# An antibody Fv against a DUF2267 domain-containing protein

## The starting design and its pose

The starting design is an antibody Fv set against a largely helical site on a DUF2267 domain-containing protein from Hyphomicrobiales. All structures and effects come from comparing computed models of the complex, and none is measured. Residues are numbered sequentially along each chain, not by an antibody scheme.

Target sequence: MNEIISRIAAAAGISEETALEAVTIILNFLKKDGPQEEVDKVIAAMPGAENLVSAEERGGGMLGNMLGGAMGAMGALNKLTSAGLDMGEIQTVTRELVKVAREHAGDEIVDKVIDGIPGLGQIV

Starting design: VH: QVQLVQSGGEVKKPGASVKVSCKASGYTSTFYLISWVRQAPGQGLEWMGWIMSAFGAANYEQKFQGRVTMTTDTSTGTAYMELRSLTSDDTAVYYCARQDLGNPKSGSSWENLVWGQGTTVTVSS VL: DIQLTQSPDSLAVSLGERATINCKSSQSLRAKLRDRNLLAWYQQKPGQPPKLLIYWASTRASGVPDRFSGSGSGTDFTLTISSLQAEDVAVYYCQQYNFEPWTFGGGTKVDIK

Folding the sequences together gives this model.
């Protein structure tokens, strides 16, 4: 996980502490609002990523799924902004994280995650 | 550079609705944020809400919840704000503000912030 | 909601003199992990939309004259116009974007003395 975070931090021009927080927020957003089976496979394939996802988000209840999508994306964006990231930095972190995910979990599974969240493909 | 052109001013009676348009001209992307801000005569700026083009996501200030609908049409580069059940307290200039989020550049996305010229809505009996 | 209190409500300053506008937030606007404060300053001239001057409390937007500067952190922020010009007659607003809903200060009217 440290190498993944260092790579993302370098790509976005941010500190490793900030990159770790950003990746944590994004992974929890994906776990809450993404297609659960595919997101779980991506998280399992990336070394240490499972430690960043909260137990609440891992559970992914029916209510959580019904509240996902548009409202989840706004929540994630607000958290990233409050952490101090600008939209350009958020986009770069997200794009680099997707590249890392493709390298570890393969394109097919990652494509299903992206396709399972309306609008995410426009960012990546 | 993107410019925002809003629809013309409107005079409305209490209880009616108004729909203000905000069209981007020039280069446009498909991923952007539109904020709606109003200003009553002699008053300060009041944030009403915002909408992201990509996720269909809108967030409204609580006082407008249930009366406002914000939408985007990315094929035309146009955003809309509809305010229903108008009262005289809704008399204001309504502004849209756009941040293009799809083209990262050096610096901040705040450098991409553009405001529309404003739309005057007058609610009188 | 985060309240932003601007002071003074109005200010009259002679041409070439310094104008100082304060904005106080009810909660810290400092970002969680970075030395950034999520506060912006706008200028609004009569009959015009707001114009962005400063973001991140102290970063001057492109095309904004050097006489405009922002400072402060946490809850206390200042916009300074180092040498007031005639074209600077306007109302100035602070705005926070750390917490939803985003909120504006009440505005400070700047006039020539």
């Amino acid at each position: 996980m440290n190498e993944i975070i260092s790579r993302i931090a370098a790509a976005a021009g941010i500190s490793e502490e900030t990159a770790l927080e950003a990746v944590t927020i994004i992974l929890n957003f994906l776990k809450k609002d993404g297609p659960q089976e595919e997101v779980d496979k991506v998280i399992a394939a990336m070394p240490g990523a499972e430690n960043l996802v909260s137990a609440e988000e891992r559970g992914g209840g029916m209510l959580g799924n019904m509240l996902g999508g548009a409202m989840g994306a706004m929540g994630a964006l607000n958290k990233l902004t409050s952490a101090g990231l600008d939209m350009g930095e958020i986009q770069t972190v997200t794009r680099e994280l997707v590249k890392v995910a493709r390298e570890h979990a393969g394109d097919e599974i990652v494509d299903k995650v992206i396709d399972g969240i309306p609008g995410l493909g426009q960012i990546v | 550079q993107v410019q925002l052109v809003q629809s013309g001013g409107e005079v409305k009676k209490p209880g009616a609705s108004v729909k203000v348009s905000c069209k981007a001209s020039g280069y446009t992307s498909t991923f952007y944020l539109i904020s709606w801000v109003r200003q009553a005569p002699g008053q300060g700026l009041e944030w009403m809400g915002w909408i992201m083009s990509a996720f269909g996501a809108a967030n409204y200030e609580q006082k407008f919840q249930g009366r406002v609908t914000m939408t985007t049409d990315t094929s035309t580069g146009t955003a809309y704000m509809e305010l229903r059940s108008l009262t005289s307290d809704d008399t204001a200039v309504y502004y849209c503000a756009r941040q293009d989020l799809g083209n990262p550049k050096s610096g901040s996305s705040w450098e991409n912030l553009v405001w529309g010229q404003g739309t005057t809505v007058t609610v009188s009996s | 909601d985060i309240q932003l209190t601007q002071s003074p409500d109005s200010l009259a300053v002679s041409l070439g003199e310094r104008a100082t506008i304060n904005c106080k937030s009810s909660q810290s606007l400092r970002a969680k992990l970075r030395d950034r404060n999520l506060l912006a300053w706008y200028q609004q001239k009569p009959g015009q939309p707001p114009k962005l001057l400063i973001y991140w409390a102290s970063t001057r937007a492109s095309g904004v004259p050097d006489r405009f500067s922002g400072s402060g952190s946490g809850t206390d922020f200042t916009l300074t116009i180092s040498s007031l010009q005639a074209e600077d007659v306007a109302v100035y607003y602070c705005q926070q974007y750390n917490f939803e809903p985003w909120t504006f200060g009440g505005g400070t009217k700047v006039d020539i003395k």

Heavy-chain CDR-H2 covers a hydrophobic surface that includes target A73, M74, L77 and P118 to L120, while CDR-H3 meets target D86 and M87. Light-chain CDR-L1 hydrogen-bonds to the backbone of target S82 to G84 and forms salt bridges with target E21 and E89. CDR-L3 reaches target N78 and S82.

## Contacts of CDR-H2, CDR-L1 and CDR-H3

Trial 1 combines heavy-chain F to Y at position 55 with light-chain L to A at position 33. Under these mutations, the interface is predicted to become much weaker. Heavy-chain F55 starts against target A73 and I117 to L120, and light-chain L33 against target E17 and E21. The variant cannot be placed reliably, so its contacts are unknown. A hydroxyl on a nonpolar surface and a shortened leucine could each be costly, but their effects cannot be separated.

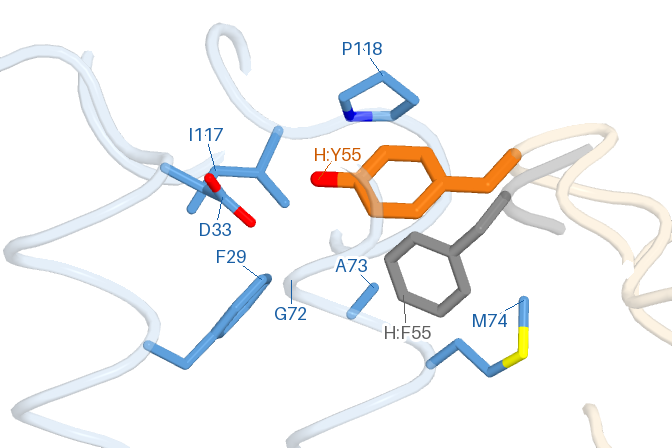
Heavy-chain F to Y at position 55 near target A73, M74, I117 and P118, with the old side chain gray, the new one orange and target residues blue. These views use one predicted model apiece and draw its polar contacts as dashes; the text counts only contacts that most of the models share.

Trial 2 changes heavy-chain G to S at position 102. In silico, this should leave affinity about the same. Glycine only grazes target Q91 and R95, and serine only grazes Q91. The hydrogen bond from heavy-chain S108 to target D86 disappears at little apparent cost. The starting design remains the current lead.

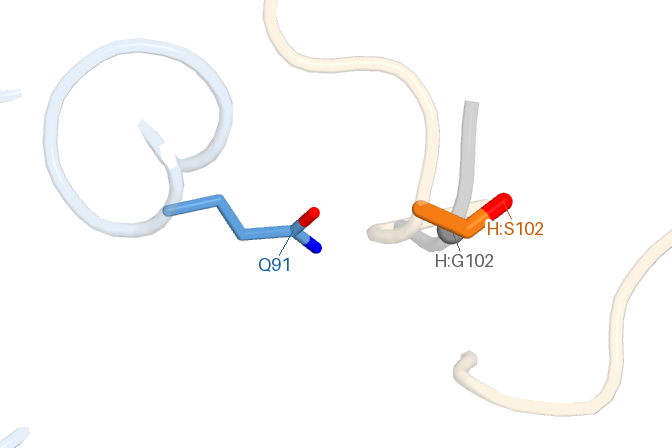
Heavy-chain G to S at position 102, beside target Q91.

## Light-chain CDR-L3

Trial 3 changes light-chain N to K at position 98. Given this mutation, the variant is expected to roughly equal the current lead in binding. Lysine keeps the backbone hydrogen bond to target S82 but loses the one made by the asparagine side chain, which therefore seems dispensable. CDR-L1 gains contact with target A83 as the heavy chain sheds some packing. The mutation is not kept.

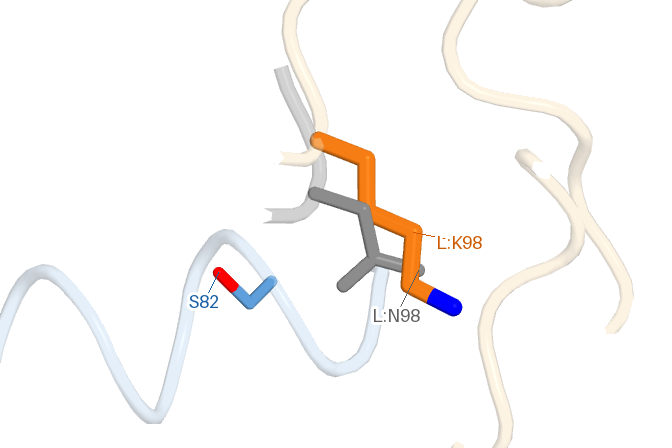
Light-chain N to K at position 98, beside target S82.

Trial 4 changes light-chain P to S at position 101. Following this mutation, the modelled binder holds the target more tightly. Neither residue touches the target consistently, but light-chain F99 now packs against target M74, heavy-chain F55 against L77 and heavy-chain F31 against M87, while some other packing lapses. Removing the rigid proline may let the loop settle differently. This variant becomes the current lead.

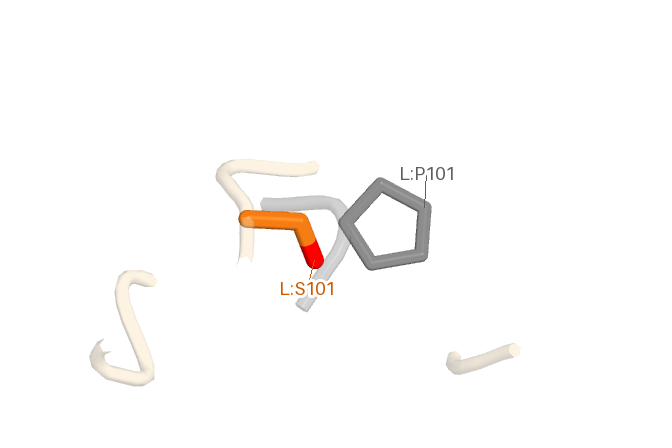
Light-chain P to S at position 101, with the old binder laid onto the new pose and no target residue close enough to draw.

## The heavy chain at target D86 and Q122

Trial 5 changes heavy-chain S to P at position 109. The predicted effect is a far looser hold on the target. In the current lead, serine hydrogen-bonds to target D86 through both backbone and side chain. Proline has neither an amide hydrogen nor a hydroxyl to offer the carboxylate, and merely rests against target D86 to G88. It may also distort the loop. Serine stays.

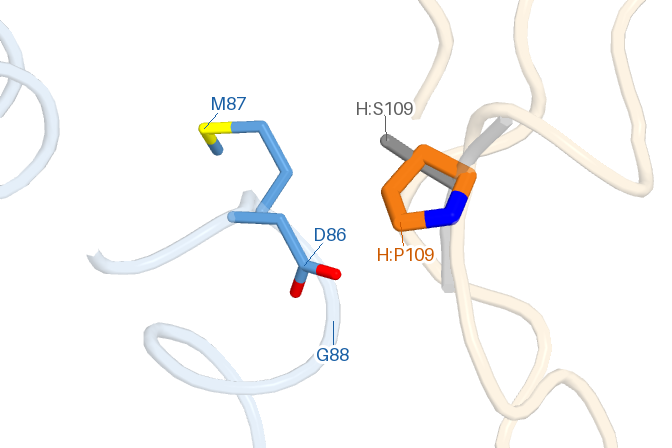
Heavy-chain S to P at position 109, with target D86, M87 and G88.

Trial 6 changes heavy-chain T to I at position 30. Under this mutation, the computed interface becomes weaker. The backbone hydrogen bond to target Q122 gives way to a glancing contact, and heavy-chain W50 leaves target M74. A larger, nonpolar side chain probably sits poorly beside this glutamine, and it is not adopted.

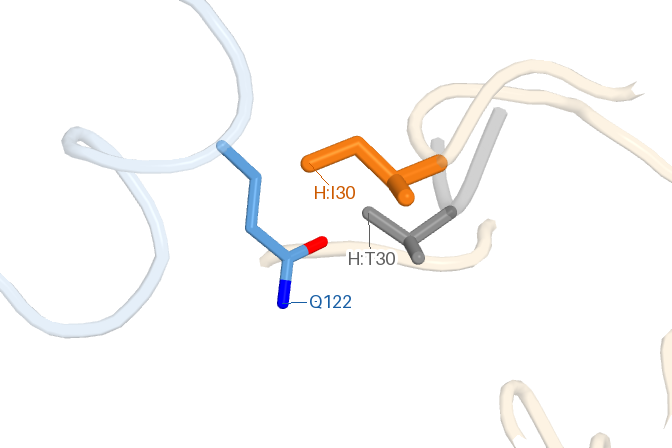
Heavy-chain T to I at position 30, beside target Q122.

## CDR-L3 along target M74 to T81

Trial 7 changes light-chain F to W at position 99. In silico, this should lower affinity. Phenylalanine lies along target M74, L77, N78 and T81. Tryptophan gives up M74, reaches M87, and hydrogen-bonds to T81 and the L77 backbone. Meanwhile heavy-chain F55 loses target L77, and light-chain E100 loses its bond to target N78. The larger ring may disturb the fit more than its new bonds repay, and the current lead keeps phenylalanine.

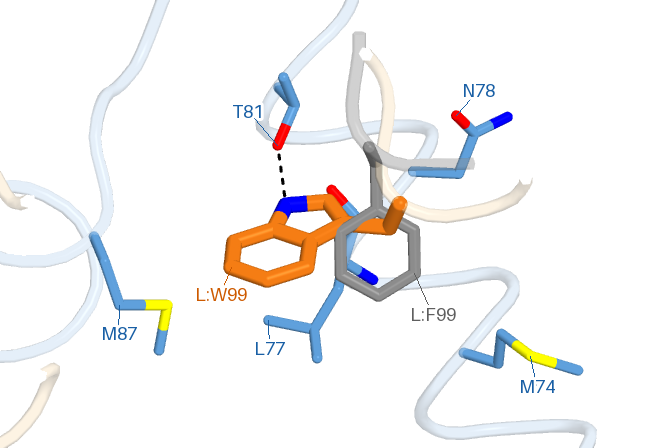
Light-chain F to W at position 99, among target M74, L77, N78, T81 and M87.

Trial 8 pairs light-chain Y to F at position 97 with light-chain E to L at position 100. With both, the variant is expected to bind about as well as the current lead. Position 97 has no stable target contact in either form. At position 100, a hydrogen bond to target N78 is exchanged for packing against target M74, L77, N78 and T81, plausibly an even trade. Neither mutation is carried forward.

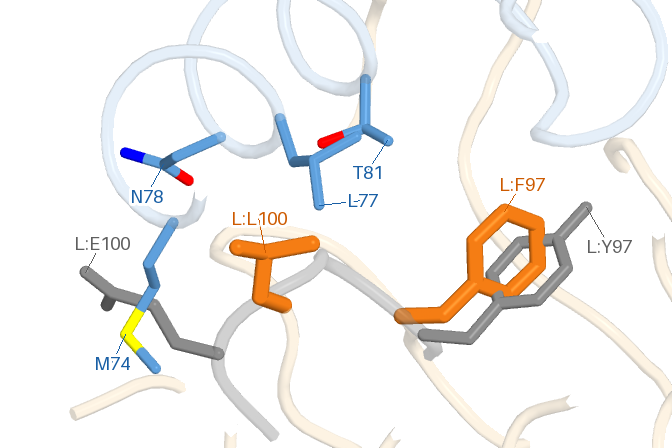
Light-chain Y to F at position 97 and E to L at position 100, with target M74, L77, N78 and T81.

## CDR-H1, CDR-H3 and CDR-L1 around target T81 to T92

Trial 9 changes heavy-chain I to F at position 34. Following this mutation, the binder is predicted to grip the target more tightly. Neither side chain makes lasting contact with the target, so the effect is presumably indirect. In CDR-H3, P104 gains a backbone hydrogen bond to target T92 and S106 bonds to target E89, while S109 releases target D86. That bonding can evidently be traded when other contacts form. This variant becomes the current lead.

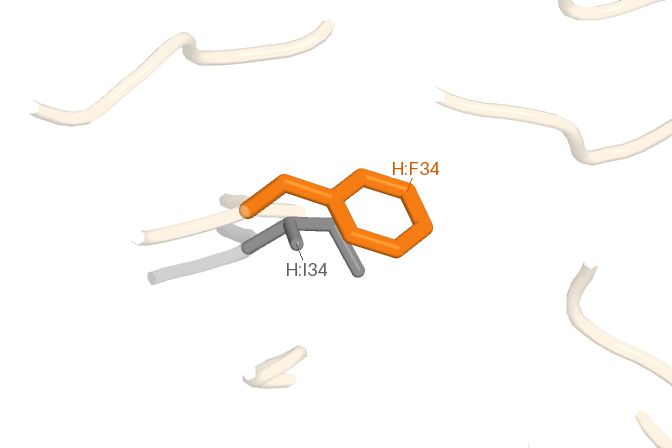
Heavy-chain I to F at position 34, with no target residue near enough to draw.

Trial 10 changes heavy-chain L to F at position 101. The computed hold on the target is neither clearly tighter nor looser. Both hydrophobic side chains pack against target M87. Heavy-chain T30 and S53 gain hydrogen bonds to target Q122 and heavy-chain F31 reaches target Q91, but the CDR-H3 contacts with target T92 and E89 vanish. Gains and losses appear to cancel, and the current lead is unchanged.

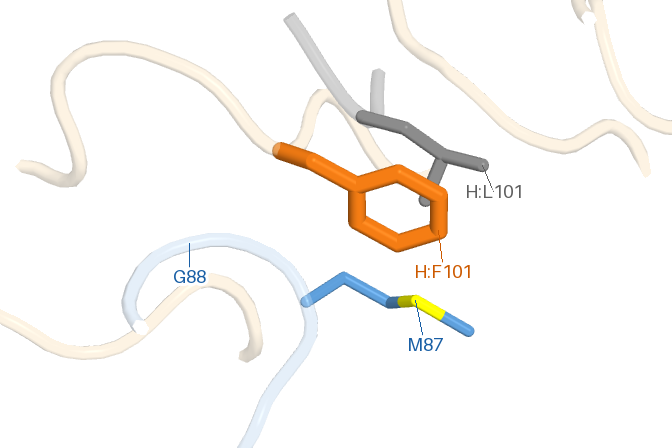
Heavy-chain L to F at position 101, with target M87 and G88.

Trial 11 combines heavy-chain L to F at position 101 with light-chain L to F at position 38. Under this pair, the interface is predicted to become stronger. The heavy-chain contacts shift as in trial 10. Light-chain L38 only brushes target T81, whereas F38 lies against target T81, S82 and G84, where small residues may leave room for a flat ring. Since the heavy-chain mutation alone is neutral, light-chain F38 likely supplies the gain, although it is not tested alone. Both mutations enter the current lead.

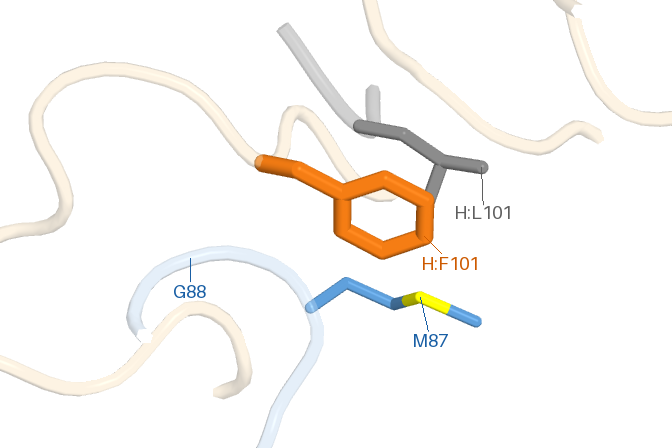
Heavy-chain L to F at position 101 in the paired variant, with target M87 and G88.

## CDR-H2 and CDR-H3 at target P118 to I123 and D86

Trial 12 pairs heavy-chain S to I at position 53 with heavy-chain F to Y at position 55. In silico, these mutations should reduce affinity. Isoleucine loses the backbone hydrogen bond that serine makes to target Q122. Tyrosine retains most of the phenylalanine's packing, exchanging target L120 for M74. The lost bond or the added hydroxyl could be responsible, and neither mutation is kept.

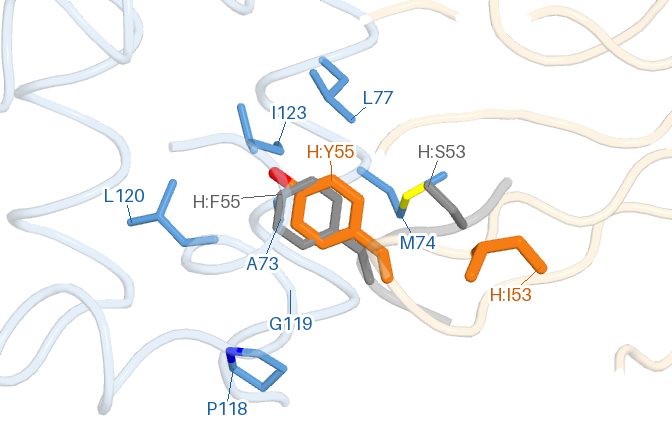
Heavy-chain S to I at position 53 and F to Y at position 55, with target A73, M74, L77, P118 to L120 and I123.

Trial 13 changes heavy-chain S to T at position 109. The variant is expected to roughly match the current lead in binding. In that design, serine again has a backbone hydrogen bond to target D86. Threonine, unlike proline, preserves it, and adds a side-chain bond and packing on D86. These extra contacts bring no clear benefit, so serine stays.

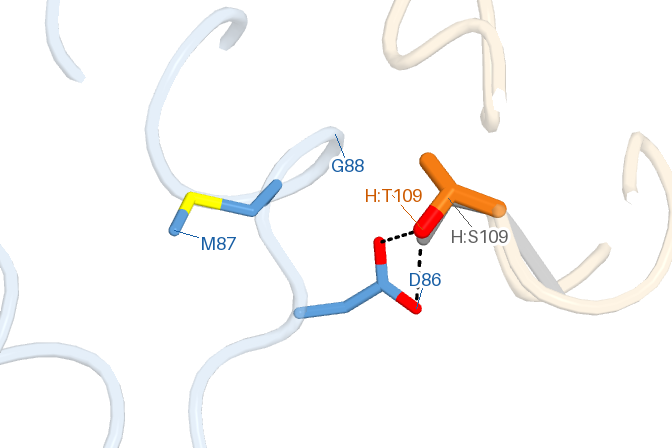
Heavy-chain S to T at position 109, with target D86, M87 and G88.

Trial 14 pairs heavy-chain A to L at position 54 with heavy-chain F to M at position 55. Following these mutations, the modelled binder holds the target about as tightly as the current lead. Alanine scarcely reaches the target, whereas leucine packs against target M74, L77, G119, Q122 and I123. Methionine keeps only P118 and G119 of the ring's partners and adds a backbone hydrogen bond to Q122. Leucine seems to take over part of the ring's role. Neither mutation is retained.

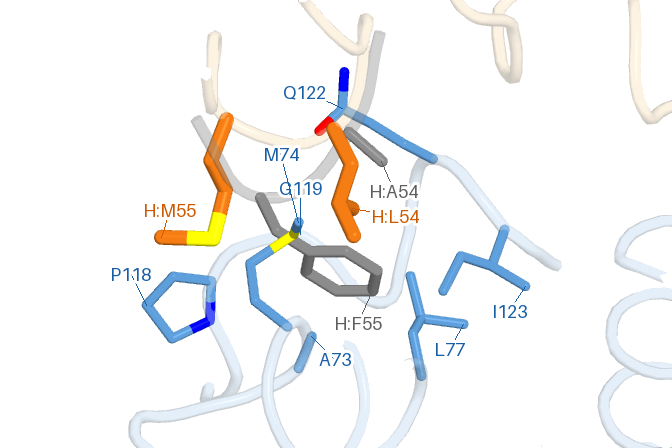
Heavy-chain A to L at position 54 and F to M at position 55, with target A73, M74, L77, P118, G119, Q122 and I123.

## The interface as a whole

The best design is that of trial 11, carrying heavy-chain F34 and F101 and light-chain F38 and S101. Its interface is modelled with confidence, and it is predicted to bind far better than the starting design.

Final design: VH: QVQLVQSGGEVKKPGASVKVSCKASGYTSTFYLFSWVRQAPGQGLEWMGWIMSAFGAANYEQKFQGRVTMTTDTSTGTAYMELRSLTSDDTAVYYCARQDFGNPKSGSSWENLVWGQGTTVTVSS VL: DIQLTQSPDSLAVSLGERATINCKSSQSLRAKLRDRNFLAWYQQKPGQPPKLLIYWASTRASGVPDRFSGSGSGTDFTLTISSLQAEDVAVYYCQQYNFESWTFGGGTKVDIK

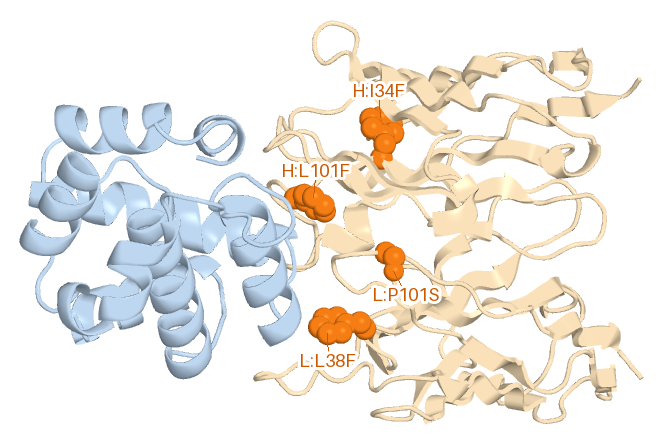
The whole final complex, with the target pale blue, the binder pale orange and the side chains that differ from the start as orange spheres.

The predictions favor hydrophobic cover for target A73, M74, L77 and P118 to I123, supplied by heavy-chain F55 (or L54 with M55) and light-chain F99. Target M87 accepts leucine or phenylalanine at heavy-chain position 101, and target T81 to G84 appears to suit an aromatic ring at light-chain position 38. Small hydroxyl-bearing residues are favored at heavy-chain positions 30 and 109, facing target Q122 and D86, and possibly at 53. Light-chain K32 to R34 hold the target backbone, while light-chain R34 and R36 pair with target E89, although the arginines are never varied. Away from the target, the models prefer serine at light-chain position 101 and phenylalanine at heavy-chain position 34.

The predictions disfavor proline at heavy-chain position 109, isoleucine at heavy-chain position 30 and tryptophan at light-chain position 99. Tyrosine at heavy-chain position 55 is suspect, but appears only alongside light-chain A33 or heavy-chain I53, either of which could be the cause.